Design review of a minibinder against a bacterial DUF3368 domain-containing protein

The target was a bacterial DUF3368 domain-containing protein.

Target sequence: MAERRWVINASPLILLGKVNLLDLLPRITSDLLIPPAVVEVVQGGLKDDPARNWLSRATPFFMTTAPALHPTVAAWNLGKGETEVISYAVRSVEYTVIIDDLAARNCALSMGVSTQGTLGVLLLLKKDGLLERVMPFVEDLQSRGMRIDSSLVARIGMLAGEDVG

Starting minibinder sequence: MKLTPEEAALLKALLKQLKKALAEGDYERFFNILFSFGENQGPEYYDYFMDDDDDDDDWKEKYEKVVEKIEEYLEENQ

Predicted complex (target, then binder):
């Protein structure tokens, strides 16, 4: 079993909630952390948002104290949740930041912090045998308004070993 | 055309992370870093650096070639 230590931002939680995969996260991580700013963003969502509803089952993953903000990360003027997840991982380099925002990923990269997006999580779920196919979830996310470049969709299908009819 | 200073800095940061993962033998982490970079900057970065001509299952050798390609790309385009 791969040892995966994640600190996760709101966008991946919201998107994985839309496709009903949130309960699988503890099965592919050895440690999963949700900073207070991220909890706040998810709690502020619509009352029927699946990620918001999932929070009642996610309390074991909540960080009890907000990460100390890293001044260099804060200077990127990112969202509060993004700043917290990256600031934590700068000081705990064994953690991967699960995050979708392009500027936030560039910030993390420049600070020596590893990132994965929502689509990367789908690939890991299949790698661990928790999904038979990735592509139906990619298509479901697209139908719900996630913009995914067509060349990236094709690449995900190839990496997952899924023939496209 | 040539890399901007920002693009070169991102590739240098990528290279540092990939080399660390490779030195630790963490091939899943290597793949995840490269995939995340391609997702952010364009999947052509993944295709350009990941040479599919090798049918060998030796991930160490495969990923050493990826690192070499990135180093060459930086040298040629800076």
């Amino acid at each position: 079993m791969a040892e995966r230590r994640w600190v996760i931002n709101a966008s991946p939680l919201i998107l994985l909630g839309k496709v009903n995969l949130l309960d699988l996260l503890p099965r592919i991580t050895s440690d999963l952390l949700i900073p207070p700013a991220v909890v706040e963003v998810v709690q502020g969502g619509l009352k029927d948002d699946p990620a918001r509803n999932w929070l009642s089952r996610a309390t074991p993953f909540f960080m009890t104290t907000a990460p100390a903000l890293h001044p260099t990360v804060a200077a990127w003027n990112l969202g509060k949740g993004e700043t917290e997840v990256i600031s934590y991982a700068v000081r705990s380099v064994e953690y991967t930041v699960i995050i979708d925002d392009l500027a936030a990923r560039n910030c993390a990269l420049s600070m020596g912090v590893s990132t994965q997006g929502t689509l990367g999580v789908l690939l890991l779920l299949k790698k661990d045998g928790l999904l038979e196919r990735v592509m139906p979830f990619v298509e479901d996310l697209q139908s719900r308004g996630m913009r995914i470049d067509s060349s990236l969709v094709a690449r995900i299908g190839m990496l997952a070993g899924e023939d496209v009819g | 055309m040539k890399l901007t200073p920002e693009e070169a800095a991102l590739l240098k940061a990528l290279l540092k992370q990939l080399k660390k993962a490779l030195a630790e033998g963490d091939y899943e982490r290597f793949f995840n870093i490269l995939f995340s970079f391609g997702e952010n900057q364009g999947p052509e970065y993944y295709d350009y650096f990941m040479d599919d001509d090798d049918d060998d299952d030796d991930w160490k050798e495969k990923y050493e070639k990826v690192v070499e390609k990135i180093e060459e790309y930086l040298e040629e385009n800076q």

All structures and binding outcomes described here came from computational prediction, and none was measured.

Round 1 tried S36->G in the binder's second helix, and the predicted grip on the target loosened sharply. S36 had hydrogen bonded to the target's R105 and T115, with both backbone and side-chain atoms taking part. G36 only grazed R105, and a new contact between binder E39 and target L152 was little compensation. Glycine has no hydroxyl to offer and also tends to destabilize helices, so either effect could have contributed. The starting design remained the incumbent.

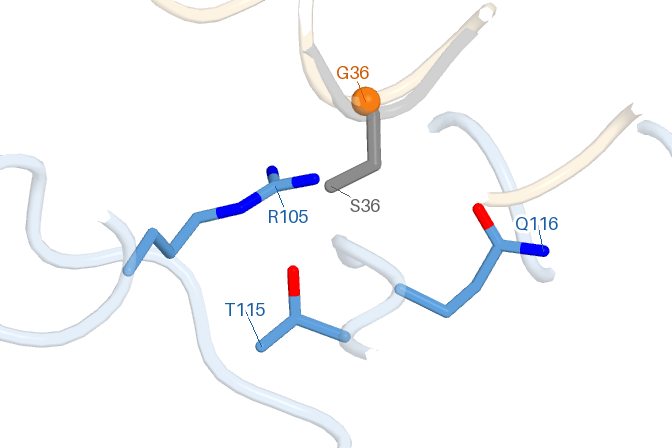
S36->G beside target R105, T115 and Q116, with the old side chain in gray, the new one in orange and the target's residues in blue. In every panel, a dashed line is a polar contact in that particular model; the discussion ignores those that don't recur across predictions.

Round 2 tried S36->D, which was predicted to weaken binding greatly. The aspartate formed a salt bridge with target R105, hydrogen bonded to T115 and lay against both, while binder E39 again reached target L152. The serine's backbone-mediated bonds to R105 and T115 were gone. An acid beside an arginine looked like a reasonable match, and the contacts did not readily explain so large a drop. The replacement was discarded.

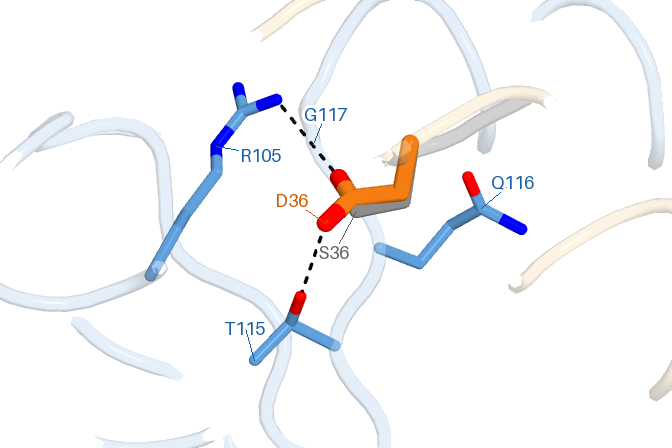
S36->D with target R105, T115, Q116 and G117.

Round 3 made the replacement P43->I in the binder's third helix. According to the structural model, it increased binding to the target. The proline had touched only target S151, whereas isoleucine kept that contact and extended to L152 and R155. Binder D52 also gained a salt bridge with R155. A branched hydrocarbon can pack against both a leucine and the aliphatic stem of an arginine, and this fuller coverage of the target helix probably accounted for the gain. The I43 design became the incumbent.

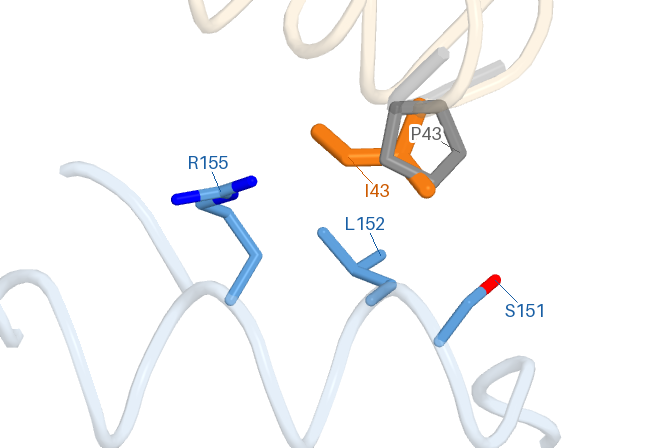
P43->I with target S151, L152 and R155.

Round 4 tested I43->Y, and in the prediction this variant seemed to bind far less strongly than the incumbent. Tyrosine still met target L152 and R155 but left S151. Farther away, binder F35 lost target I156, and binder S36 lost its bond to the backbone of target T115. Taken with the proline result, this suggested a site with room for a medium aliphatic side chain, where a long aromatic one disturbed the seating of the neighboring binder helix. I43 was kept.

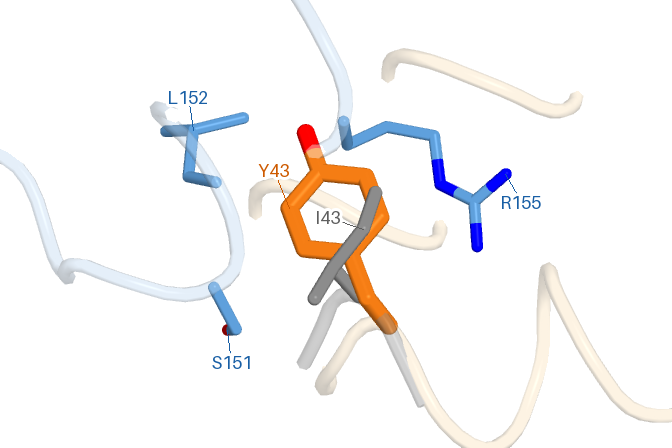
I43->Y with target S151, L152 and R155.

Round 5 tried F35->L in the binder's second helix, and the modelled grip loosened. F35 had lain against a hydrophobic patch formed by target L123, L152, I156 and L159, of which leucine reached only L159. Binder E39 picked up L152 and moved away from the like charge of target D100, but the variant still fell short. Hydrophobic character alone was evidently insufficient, and the breadth of the phenyl ring was probably needed to span the patch. F35 stayed.

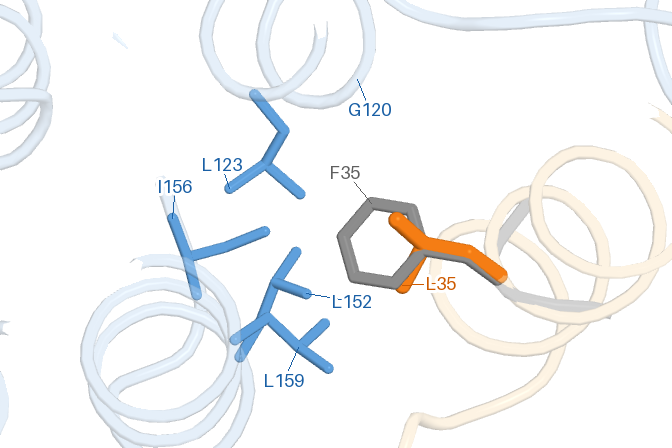
F35->L with target G120, L123, L152, I156 and L159.

Round 6 tested N32->F, which left predicted binding essentially unchanged. N32 had hydrogen bonded to target Q116 and rested against it. Phenylalanine gave up the bond, retained the packing and spread onto target G120, L123 and L124. A helical glycine leaves a flat opening that can suit a ring, but here the added nonpolar contact may only have balanced the lost polar one. The incumbent was retained.

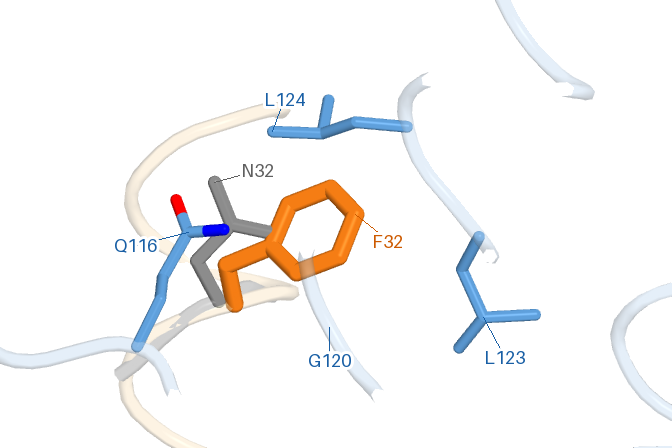
N32->F with target Q116, G120, L123 and L124.

Round 7 combined L10->H + F35->L + E39->Y. The structural model indicated a large decrease in binding. The variant could not be placed on the target with confidence, so its new contacts were unknown. In the incumbent, binder L10 in the first helix had packed against target N106 and L109, F35 had covered the hydrophobic patch, and E39 had paired with target R105 while touching L119. The replacements thus made a nonpolar contact residue polar, shrank another and removed a charge partner. F35->L had been unfavorable alone, but the shares of the other two could not be separated. None was carried forward.

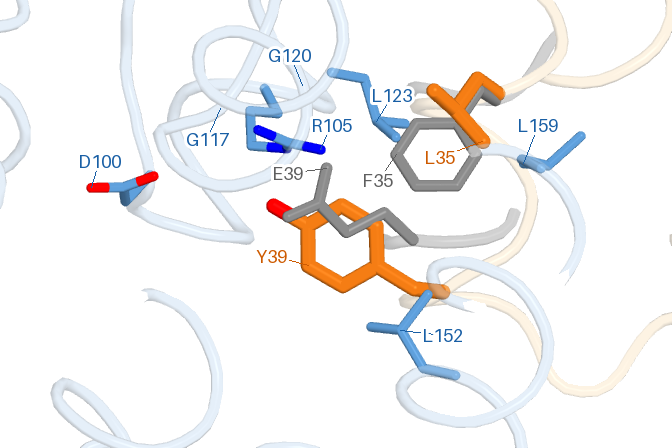
E39->Y and F35->L, with the variant laid onto the earlier design's pose, near target D100, R105, G117, G120, L123, L152 and L159.

Round 8 brought together N32->F + N40->T + D47->E, and the variant appeared, by prediction, to bind about as strongly as the incumbent. F32 repeated its round 6 contacts. In the binder's second helix, N40 had hydrogen bonded to target N106 and the backbone of L102 while packing against L102 and R105; threonine kept only the L102 packing. In the third helix, E47 preserved the salt bridge to target R155 and added some packing there. Elsewhere, binder L10 lost target N106, binder E28 approached the like-charged target D128, and binder E39 left target D100 for L152. Gains and losses may have cancelled, and the incumbent stood.

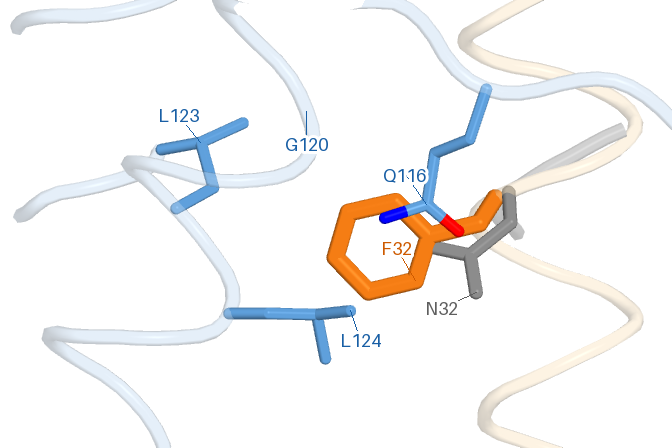
N32->F with target Q116, G120, L123 and L124.

Round 9 tried Q17->W in the binder's first helix, and the computed grip became much looser. Q17 had hydrogen bonded to the backbone of target L109 and V113 and touched G112, where a target helix gives way to a loop. Tryptophan kept the L109 bond and packed against M111 and G112, but lost the V113 bond. Binder L10, E28 and F35 also lost their contacts with target L109, L124 and I156, respectively. Such scattered losses suggested that the bulky indole shifted the binder as a whole. The replacement was dropped.

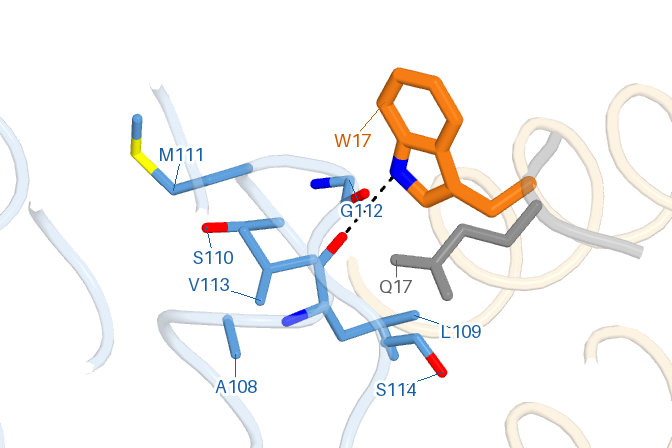
Q17->W with the target segment from A108 to S114, including L109, M111, G112 and V113.

Round 10 returned to S36->D, now in the design carrying I43, where it was predicted to leave binding about the same. As in round 2, aspartate exchanged the serine's bonding pattern for a salt bridge to target R105, along with a hydrogen bond and packing at T115. This time it also bonded to the backbone of target G117. That bond, or the extra support from I43, might explain why a replacement so costly in the starting design was now tolerated, though neither explanation was established. The incumbent kept S36.

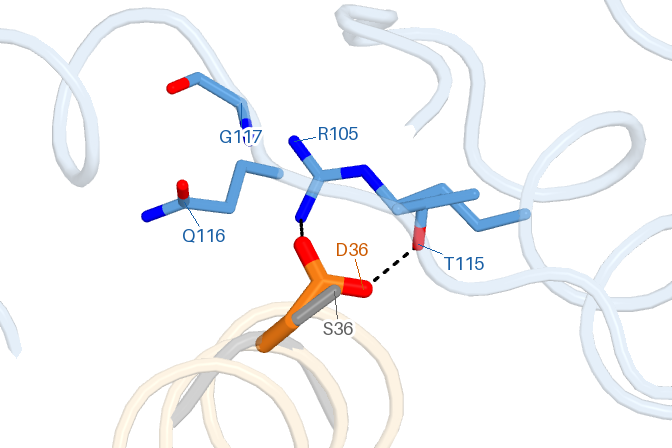
S36->D in the I43 design, with target R105, T115, Q116 and G117.

Round 11 tested R29->K in the binder's second helix. According to the model, binding was largely unaffected. R29 had hydrogen bonded to target S114, while lysine made only glancing contact with V93 and S114. The positive charge was conserved, and the arginine's particular hydrogen bond apparently contributed little. R29 was retained.

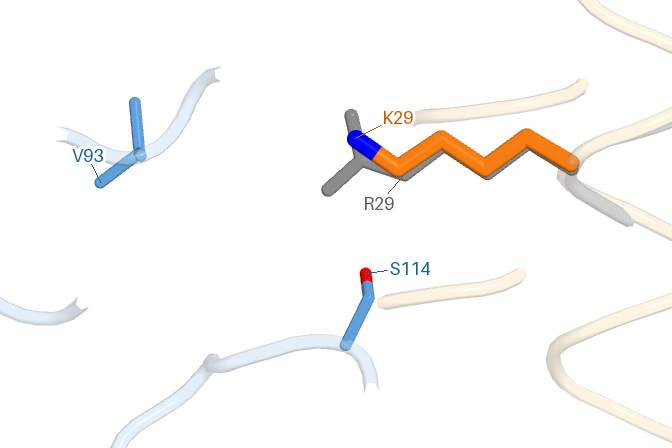
R29->K with target V93 and S114.

Round 12 examined N40->T alone, and the variant seemed likely to bind about as well as the incumbent in the prediction. Threonine still packed against target L102 and R105, but lacked the asparagine's bonds to N106 and the L102 backbone. Binder E39 again moved away from target D100 and touched L152. Hydrogen bonds that merely substitute for bonds to water often give little net benefit, which may have been the case at this position. The incumbent was unchanged.

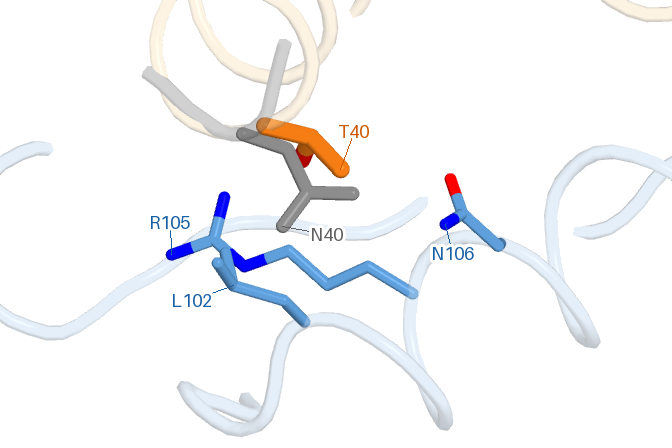
N40->T with target L102, R105 and N106.

Round 13 combined Q17->L + N32->F + S36->D, and the predicted grip on the target tightened. L17 traded the glutamine's backbone hydrogen bonds for packing against target L109, G112 and S114. F32 covered target Q116, G120, L123 and L124, and D36 engaged target R105, T115 and G117 as in round 10. Binder E28 added packing against target K127, although it also neared the like charge of D128.

N32->F and S36->D had each been neutral alone in this background, but Q17->L had not been tested alone, so the gain could have come from the leucine or from the replacements working together. Since L17 did without the glutamine's hydrogen bonds, the round 9 result more likely reflected the bulk of tryptophan than its missing bond. All three replacements joined I43 in the new incumbent.

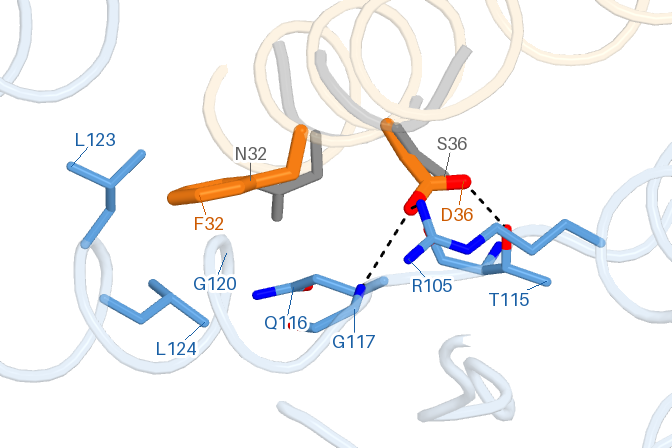
S36->D and N32->F with target R105, T115, Q116, G117, G120, L123 and L124.

Round 14 tried K12->R + N40->T + Y46->W, which together made no appreciable difference to predicted binding. Binder position 12, in the first helix, had no persistent contact with the target as either lysine or arginine. T40 kept the packing against target L102 and R105 and lost the bond to N106. In the third helix, W46 lay against target R155 and L159 just as tyrosine had, so the larger ring found no new partner. None was adopted.

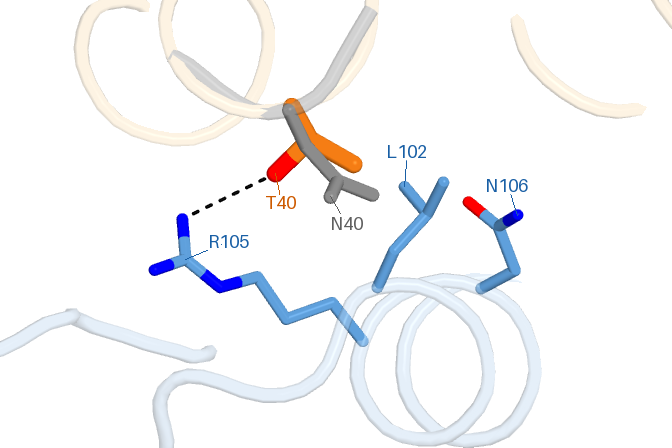
N40->T with target L102, R105 and N106.

Round 15 tested N40->T + Y46->W + D53->E, and the structural model again showed binding about level with the incumbent. T40 packed against target L102 and R105, this time with a hydrogen bond to R105 in place of the one to N106. W46 matched the tyrosine's contacts, and binder position 53, in a loop, made no lasting contact with either acidic side chain. With the interface so little altered, the incumbent was kept.

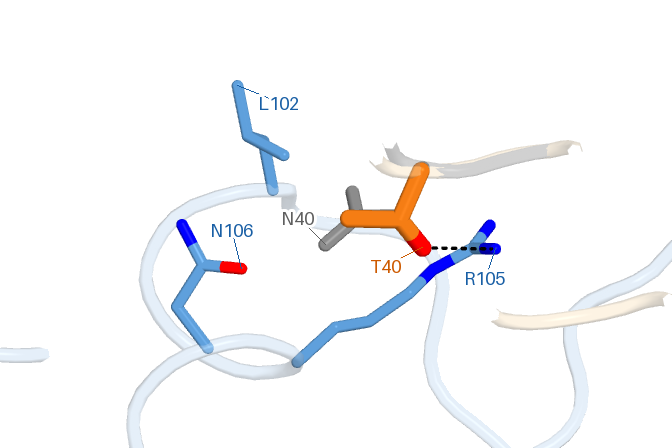
N40->T in the variant also carrying Y46->W and D53->E, with target L102, R105 and N106.

The best design overall was the one from round 13, carrying Q17->L + N32->F + S36->D + P43->I. It was predicted to bind far better than the starting design, and its interface was modelled with confidence.

Final sequence: MKLTPEEAALLKALLKLLKKALAEGDYERFFFILFDFGENQGIEYYDYFMDDDDDDDDWKEKYEKVVEKIEEYLEENQ

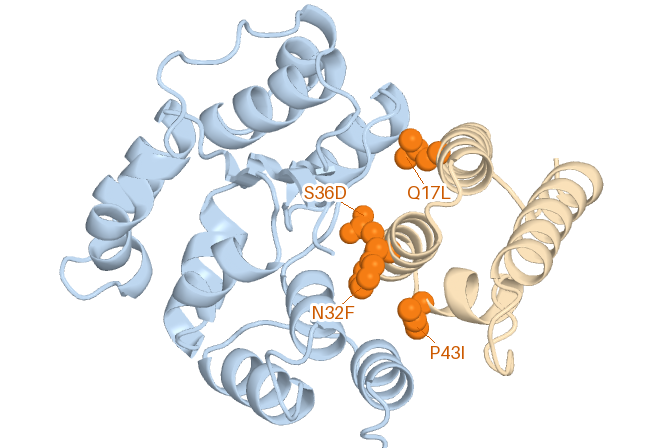
The whole final complex, with the target in pale blue, the binder in pale orange and the side chains that differ from the start as orange spheres.

For this target, the predictions favored a binder whose second helix carried most of the interface, with well-fitted nonpolar side chains alongside it. The clearest preferences were a broad ring at binder position 35, spanning target L123, L152, I156 and L159, and a medium branched aliphatic side chain at 43, against target S151, L152 and R155. Leucine at 17, phenylalanine at 32 and aspartate at 36 were favored as a set. Position 36 appeared to need a polar group that could engage target R105 and T115, with the result for aspartate depending on the rest of the design.

The best model also covered target L109 with binder L10, A13, L17 and F37, and placed binder acids opposite the target's basic residues: E28 at R4 and K127, E39 at R105, and D47 at R155. Most of these contacts were not tested individually. The conservative replacements tried at binder positions 12, 29, 40, 46, 47 and 53, some only in combination, brought no predicted gain. The predictions argued against glycine at 36, shrinking F35 to leucine, the combination L10->H + F35->L + E39->Y, and bulky aromatics such as tryptophan at 17 or tyrosine at 43, both of which cost contacts well beyond their own positions.